Reshaping an antibody against a topoisomerase zinc finger domain

The binder covered a surface of strands and loops, with a basic patch, a run of aromatic side chains and a polar loop. The target was a DNA topoisomerase type IA zn finger domain-containing protein from unclassified Chloroflexota, possibly just one domain of it, and the binder was an antibody Fv. Nothing was measured: all structures and effects on binding came from prediction.

Target sequence: MLCPKDGGELVERKTRKGRTFYACSNYPTCDFTSWRKPLPNPCPACGGLLVYGAKQTAQCIKCETKFPLDELPPRDPEKA

Starting binder: VH: QVQLVQSGAEVKKPGASVKVSCKASGYTFTSYLISWVRQAPGQGLEWMGVIDSDGRTNYAQKLQGRVTMTTDTSTSTAYMELRSLRSDDTAVYYCARTEYPLMDVWGQGTTVTVSS VL: DIQMTQSPSSLSASVGDRVTITCRASEDIGFFLSWYQQKPGKAPKLLIYAADILETGVPSRFSGSGSGTDFTLTISSLQPEDFATYYCQQGKRSPTFGQGTKLEIK

This is the structural model for those sequences.
Amino acid sequence: MLCPKDGGELVERKTRKGRTFYACSNYPTCDFTSWRKPLPNPCPACGGLLVYGAKQTAQCIKCETKFPLDELPPRDPEKA
Amino acid sequence: QVQLVQSGAEVKKPGASVKVSCKASGYTFTSYLISWVRQAPGQGLEWMGVIDSDGRTNYAQKLQGRVTMTTDTSTSTAYMELRSLRSDDTAVYYCARTEYPLMDVWGQGTTVTVSS
Amino acid sequence: DIQMTQSPSSLSASVGDRVTITCRASEDIGFFLSWYQQKPGKAPKLLIYAADILETGVPSRFSGSGSGTDFTLTISSLQPEDFATYYCQQGKRSPTFGQGTKLEIK
Repeated sequence: MLCPKDGGELVERKTRKGRTFYACSNYPTCDFTSWRKPLPNPCPACGGLLVYGAKQTAQCIKCETKFPLDELPPRDPEKA
Repeated sequence: QVQLVQSGAEVKKPGASVKVSCKASGYTFTSYLISWVRQAPGQGLEWMGVIDSDGRTNYAQKLQGRVTMTTDTSTSTAYMELRSLRSDDTAVYYCARTEYPLMDVWGQGTTVTVSS
Repeated sequence: DIQMTQSPSSLSASVGDRVTITCRASEDIGFFLSWYQQKPGKAPKLLIYAADILETGVPSRFSGSGSGTDFTLTISSLQPEDFATYYCQQGKRSPTFGQGTKLEIK
């Protein structure tokens, strides 16, 4: 998945207690992070990054619009 | 034991530069970042920037152009240089070991006084 | 930058009191929130990270809570060594600190 800030790669990282979060591979130069897992699908409304939300939803971090997961297109398997 | 030991206090005139050192021990230096944080007298904490062991940096926007952070992995030492000093740069300067995104071990602080 | 606002700026309390300090972020920072304790003339000390996880060696009377924009540090029974200034810090982006909360003996 692409970092919304610099176009780099979002990578999974672990805290010392094993809690997962996501960060730009160009950290510290790019400071983008997220506790929420990114989706590969762009936001249908604005093209921004979608992340998983509560109760089977996704939310765009740019426009903040929420979408039910079952209303999004399937994930791109080539990029999974 | 994990420890960060900083260089001693500095007194500078406006327009000068200061370079503070931070020597790490008790851990694998290249596995962590080093952040720099300062605190003016009677004020709160101000993040200055961070450096990784490969020399990549992210500086606070307020300080961009005046600050340079470097590391020497052979001596496990981080450095912070602040140029074109002003009286409002008078502060205690801290280095902190950073396990993204936490500053979990701090140096003892280095007092830098800028006065005419 | 993400603004961090602490409340109160200072408070007086007695040994044994329950103390609550709050921290508000200008945007959703999830759980990317840490608390630090600083005594006069000393470096800050990490108390709590990820909003509610105690750093090793921190007494259990300290606890953190919150997510999103509103966070709380609680000291359940204040001890003499807890009189200090407390800072919150967001770690979602380039770090910023709250302005501090000075906790004084009454």

Numbering runs sequentially along each chain. Binder residues are marked heavy or light, and all others are the target's. At the start, heavy CDR-H3 and light CDR-L2 faced the basic R16, K17 and R19, heavy CDR-H2 lay on P28, and light CDR-L1 covered W35. Each design was compared with the parent sequence, the best one up to that point. Substitutions came in pairs, so their separate effects remained uncertain.

The first design was heavy Y100V + light R93G. The tyrosine had packed on F21, A23, Y27 and T33; the arginine had touched D31, F32 and the T33 backbone, close to the positive K5. With the pair introduced, predicted affinity rose, and this became the parent sequence. Valine kept F21 and Y27, glycine only grazed D31, and light D28 and light K92 reached W35. Relief of the repulsion with K5 may have helped.

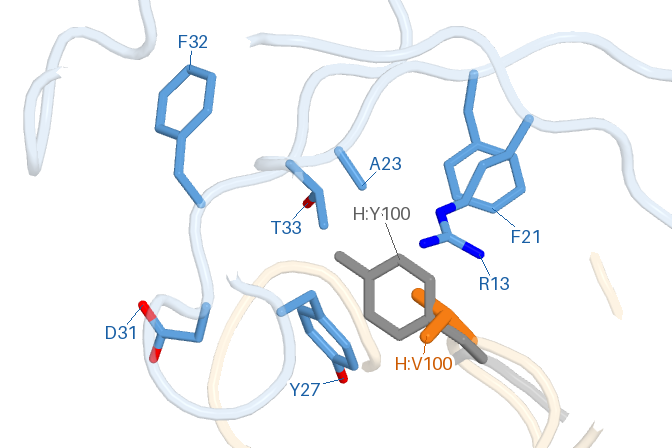
Heavy Y100V near F21, Y27 and T33, with the old side chain gray, the new one orange and target residues blue. Dashes in these pictures mark polar contacts in a single prediction; the description keeps to bonds found in a majority of the models.

Heavy V100Y + light I53E replaced the valine on F21 and Y27 and an isoleucine on K17. In the model, this probably made no difference to binding, and the parent sequence stayed. Tyrosine regained T33 and glutamate formed a salt bridge with R19, but the new W35 contacts disappeared, perhaps cancelling the gains.

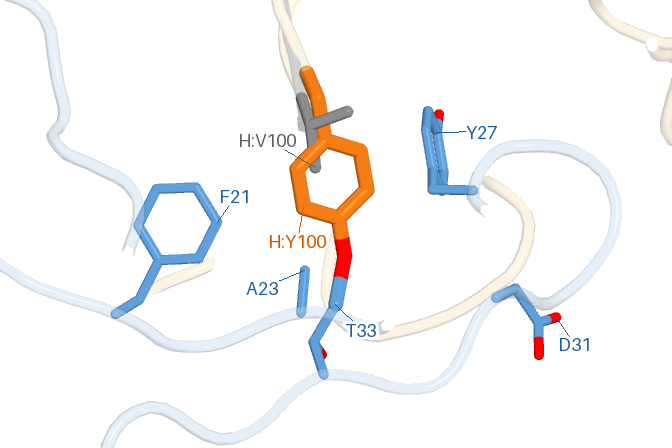
Heavy V100Y with F21, Y27 and T33.

In heavy N58D + light G93S, the asparagine had hydrogen-bonded to the P28 backbone, and the glycine had brushed D31. This binder was predicted to fall far short of the parent sequence. No reliable pose emerged. Aspartate cannot donate a hydrogen bond as asparagine does, and its charge may sit badly near D31.

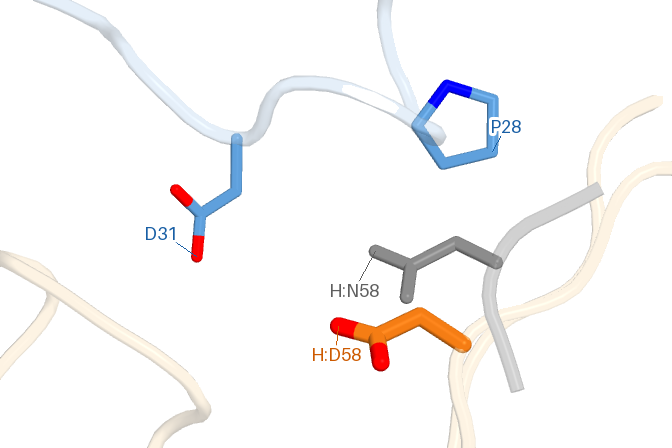
Heavy N58D beside P28 and D31.

Heavy E99D + heavy V100Y altered neighbors in CDR-H3, one salt-bridged to R16 and the other resting on F21 and Y27. I'd call the pair a clear loser for predicted binding. The model could not place the binder with confidence, leaving no contacts to explain why.

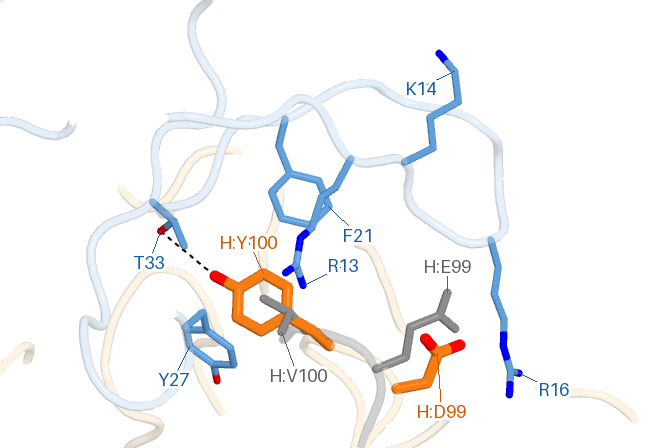
Heavy E99D + heavy V100Y among R16, F21 and Y27.

Heavy N58W + heavy D104E changed the hydrogen-bond donor at P28 and an aspartate paired with R16. Computed affinity fell sharply, again without a dependable pose. Tryptophan may have crowded the P28 loop, or the longer acid may have fitted R16 poorly.

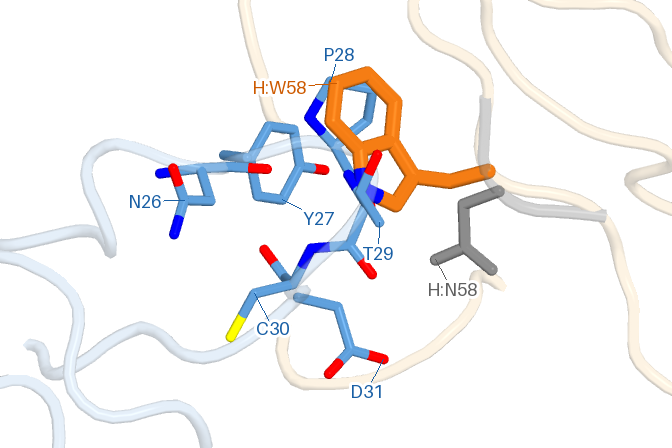
Heavy N58W, laid onto the earlier design's pose, near P28, T29 and D31.

Next came heavy T57F + light I53E. The threonine had bonded to T29 through its own backbone, and the isoleucine lay on K17. The model indicated that the pair probably improved binding, and both were kept. Phenylalanine preserved the backbone bond, while glutamate held K17 and added a hydrogen bond to T15 and a salt bridge to R19. An acid plausibly suits this basic patch, although the same substitution had brought no net gain beside heavy V100Y.

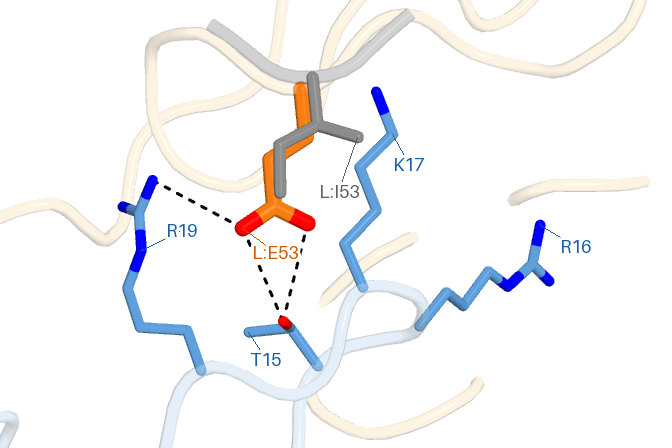
Light I53E with T15, K17 and R19.

Light F31V + light E55Y replaced a ring packed on R19 and W35 and an acid paired with R16. The modelled binder badly underperformed the parent sequence. Valine reached only W35, and tyrosine scarcely met R16, so lost packing and lost charge pairing may both have counted.

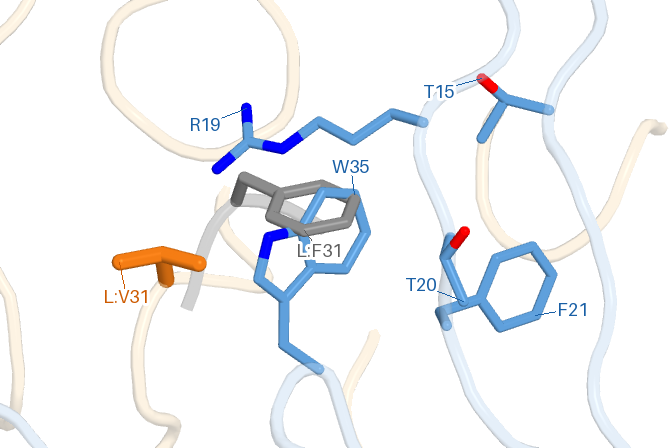
Light F31V near R19 and W35.

Light D28F + light F32Y changed an aspartate on W35 and a phenylalanine spanning F21, T33, S34 and W35. On the prediction, I'd count this a major loss for binding. With no trustworthy pose, crowding by the larger side chains was only a guess.

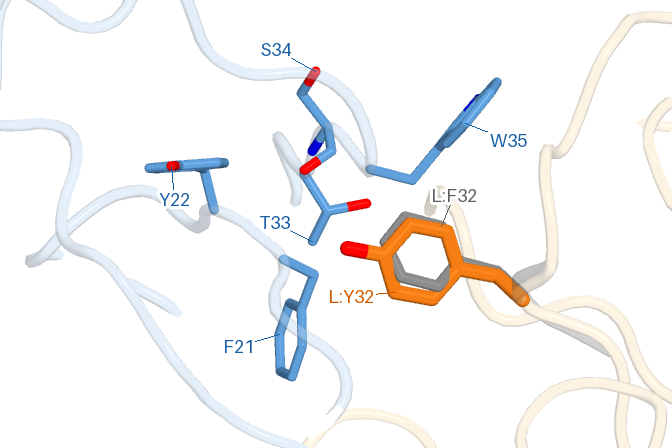
Light F32Y against F21, T33, S34 and W35.

Heavy V100Y + heavy P101K replaced the valine on F21 and Y27 and a proline that hardly reached Y27. Predicted affinity rose, giving a new parent sequence. Tyrosine packed on R13, F21, A23, Y27 and T33 and bonded to the F32 backbone. Lysine lay along Y27 and D31, bonding to Y27 through its own backbone and to the backbone of D31. Since tyrosine had not helped in earlier pairings, the lysine probably mattered, offering donors that proline lacks and a positive charge near an acid.

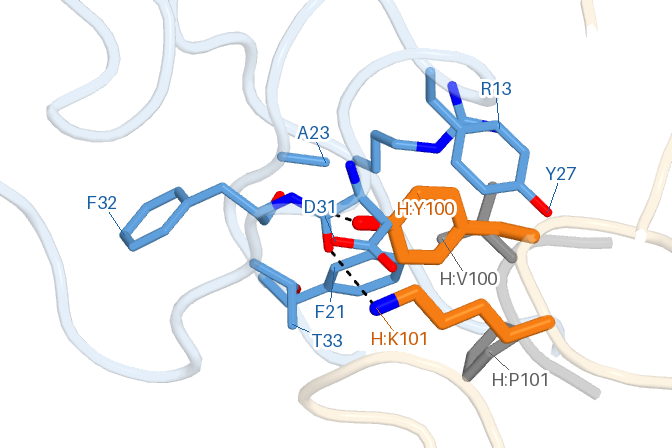
Heavy V100Y + heavy P101K with F21, Y27, D31 and F32.

Light F31K + light E53I removed the ring on R19 and W35 and the acid engaging T15, K17 and R19. By the computation, this probably impaired binding severely. Lysine put a positive charge next to R19 just as isoleucine gave up the salt bridge and the T15 bond, likely turning attraction into repulsion.

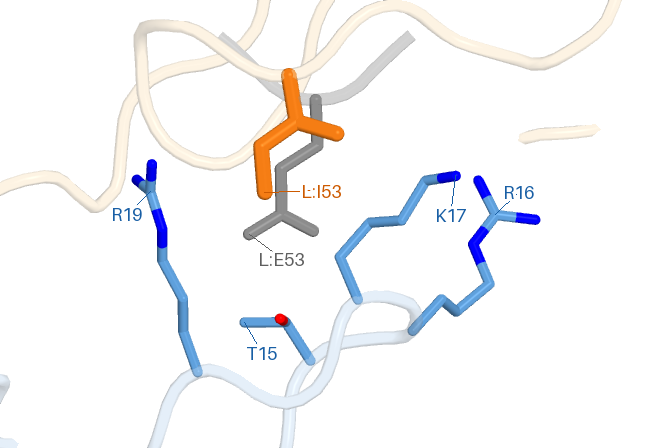
Light E53I with T15, K17 and R19.

Heavy Y100L + light Y49Q replaced the broadly packed CDR-H3 tyrosine and a framework tyrosine on R16. This binder was predicted to perform like the parent sequence and was not adopted. Leucine retained R13, F21 and Y27, and glutamine still touched R16. Heavy E99 lost its salt bridge, while light E53 gained a bond to the K17 backbone, possibly compensating in part.

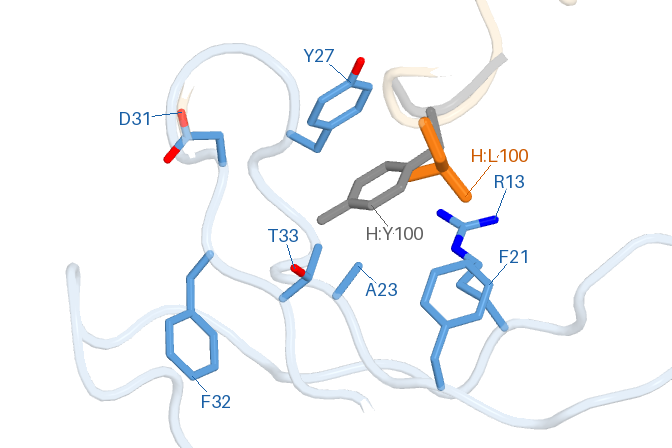
Heavy Y100L near R13, F21 and Y27.

In heavy L33I + light D28H, the leucine had covered Y27 and P28, and the aspartate had touched W35. I'd call this a loser for predicted binding. Isoleucine kept only Y27, and histidine stayed on W35. Other heavy residues picked up P28, so the contacts gave no clear explanation.

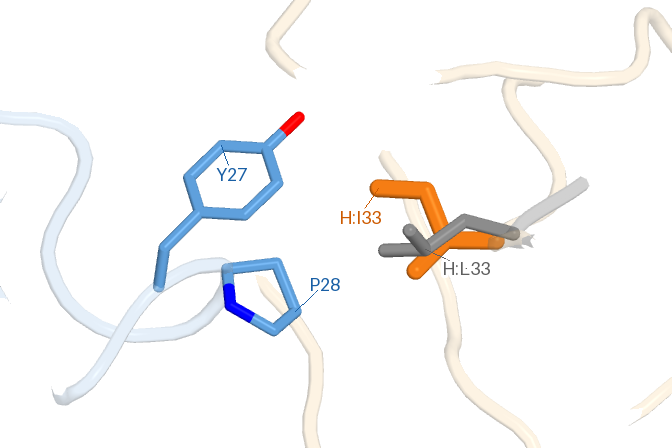
Heavy L33I beside Y27 and P28.

Heavy Y100M + light Y49W revisited the tyrosines on the F21 and Y27 surface and on R16. With these introduced, modelled affinity fell. Methionine held only F21 and Y27, tryptophan touched T15 and R16, and the heavy E99 salt bridge was lost. That bridge had also gone in the neutral leucine design, so thinner packing or the bulky tryptophan seemed likelier causes.

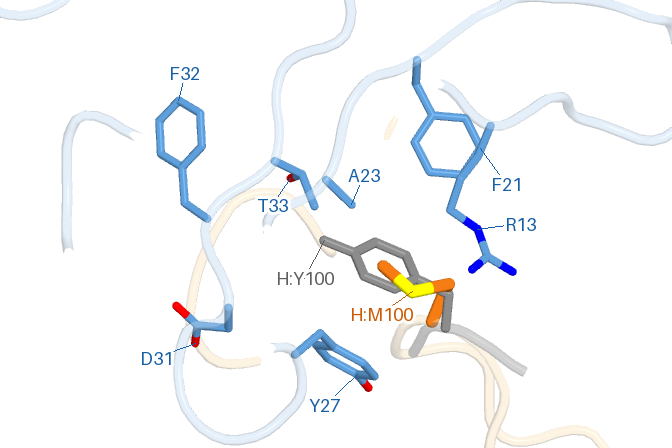
Heavy Y100M with R13, F21 and Y27.

Heavy D52F + light A50D changed an aspartate at the edge of P28 and an alanine whose backbone bonded to R19. The prediction suggested little effect on binding, and neither was kept. Phenylalanine remained peripheral, and the new aspartate touched T15 without pairing with R19. Hydrogen bonds elsewhere were traded, apparently evenly.

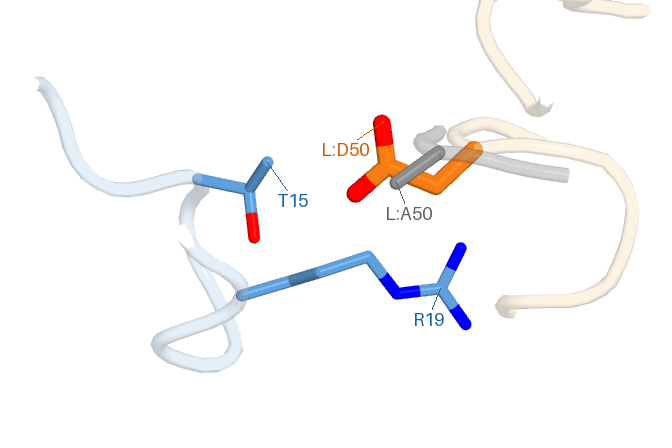
Light A50D near T15 and R19.

Heavy E99D + light F32L shortened the acid paired with R16 and replaced the ring across F21, T33, S34 and W35. This binder outperformed the parent sequence in the model and took its place. Aspartate kept the salt bridge, and leucine kept T33 and W35. Heavy Y100 and heavy K101 both gained hydrogen bonds to T33, and heavy N58 gained one to D31. The smaller leucine may have let CDR-H3 settle closer. Heavy E99D had fared badly in an earlier pairing, so its effect seemed to depend on context.

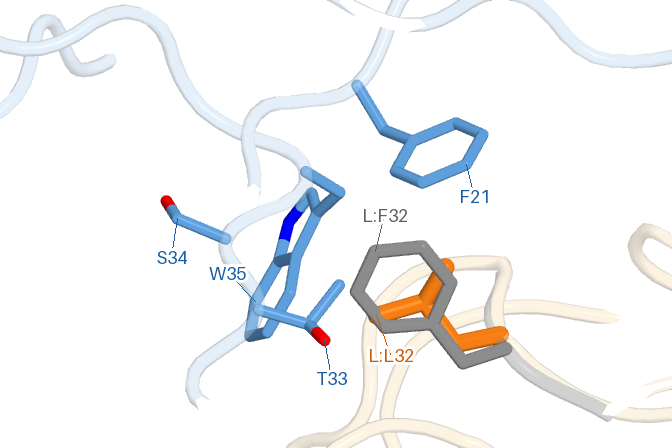
Light F32L with F21, T33 and W35.

Heavy Y100S + light E53I replaced the tyrosine, now bonded to F32 and T33, and the glutamate on T15 and K17. I'd rate the pair a big loser for computed binding. Serine touched only F21, isoleucine only K17, and heavy D99 lost R16. Serine was probably too small to cover the aromatic surface, and the basic patch had lost an acid.

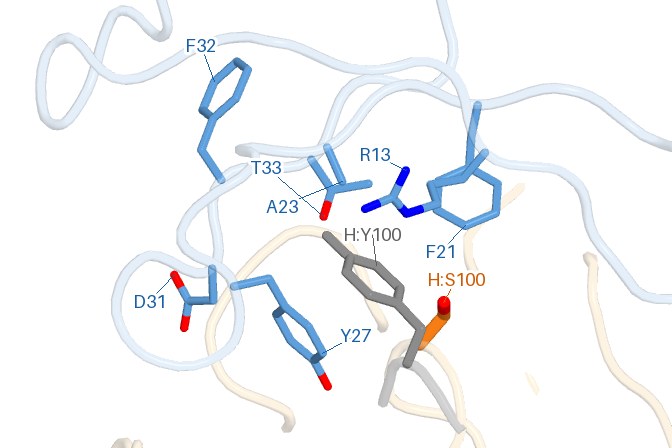
Heavy Y100S near F21, Y27 and T33.

Heavy K101R + heavy D104N changed the lysine on Y27, D31 and T33 and an aspartate bridged to R16. Predicted affinity dropped steeply. Arginine retained most of the lysine's contacts, apart from the backbone bond to Y27. Asparagine made no lasting contact, and heavy D99 also let go of R16, pointing to the missing charge as the likelier cause.

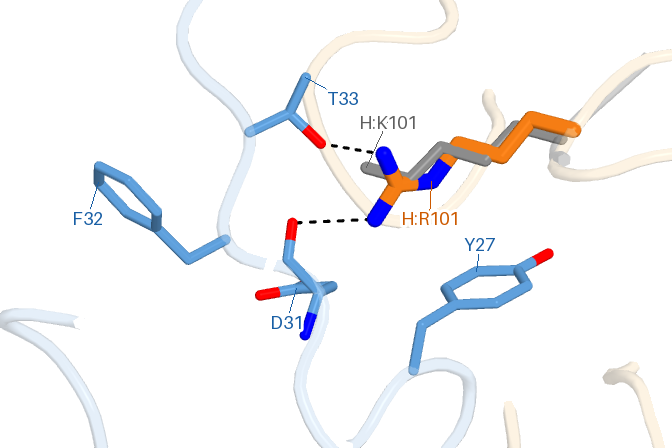
Heavy K101R with Y27, D31 and T33.

Heavy Y100I + light D28N replaced the same tyrosine and the aspartate on W35. According to the model, this probably weakened binding greatly. Isoleucine packed on R13, F21 and Y27 but lost the tyrosine's hydrogen bonds, asparagine stayed on W35, and heavy D99 switched from R16 to R13. Leucine had been tolerated with similar packing, so the cause may have involved the rearranged network around T33 or the accompanying substitution.

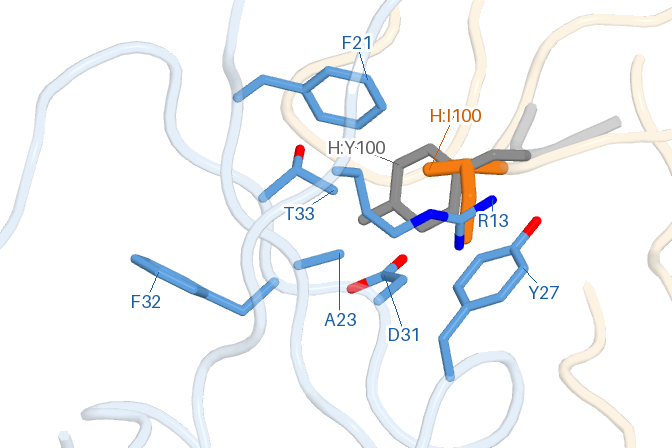
Heavy Y100I among R13, F21, Y27 and T33.

The best design overall carried heavy T57F + heavy E99D + heavy P101K + light F32L + light I53E + light R93G, with heavy Y100 restored. It was predicted to bind far better than the starting antibody, with a confidently modelled interface.

Final binder: VH: QVQLVQSGAEVKKPGASVKVSCKASGYTFTSYLISWVRQAPGQGLEWMGVIDSDGRFNYAQKLQGRVTMTTDTSTSTAYMELRSLRSDDTAVYYCARTDYKLMDVWGQGTTVTVSS VL: DIQMTQSPSSLSASVGDRVTITCRASEDIGFLLSWYQQKPGKAPKLLIYAADELETGVPSRFSGSGSGTDFTLTISSLQPEDFATYYCQQGKGSPTFGQGTKLEIK

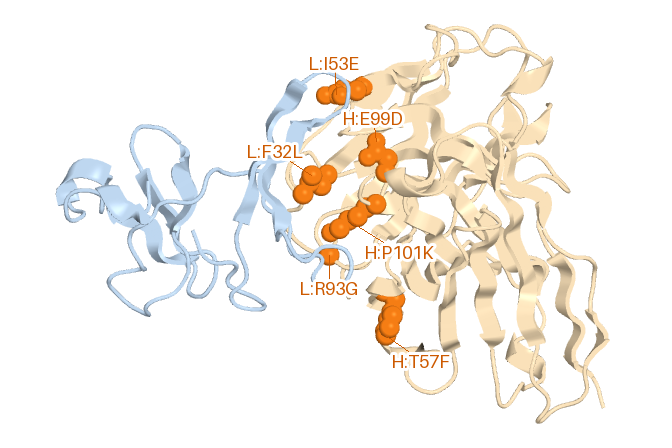
The final complex, target pale blue and binder pale orange, with side chains that differ from the start as orange spheres.

The predictions favored acids facing the basic patch: heavy D99, heavy D104 and light E55 at R16, light D52 at R19, and light E53 at T15 and K17. On F21 and Y27 they favored heavy Y100, although valine and leucine served in some settings, with heavy K101 beside it bonding to D31 and T33. Heavy N58 supplied hydrogen bonds to the P28 loop, and heavy L33 packed against it. W35 was best covered by light F31 and the moderately sized light L32, with light D28 alongside. As far as paired substitutions could show, the things to avoid were removing acids around R16 and R19, placing positive charge near R19 or K5, putting acid or bulk at heavy position 58, and shrinking heavy Y100 to a small polar residue.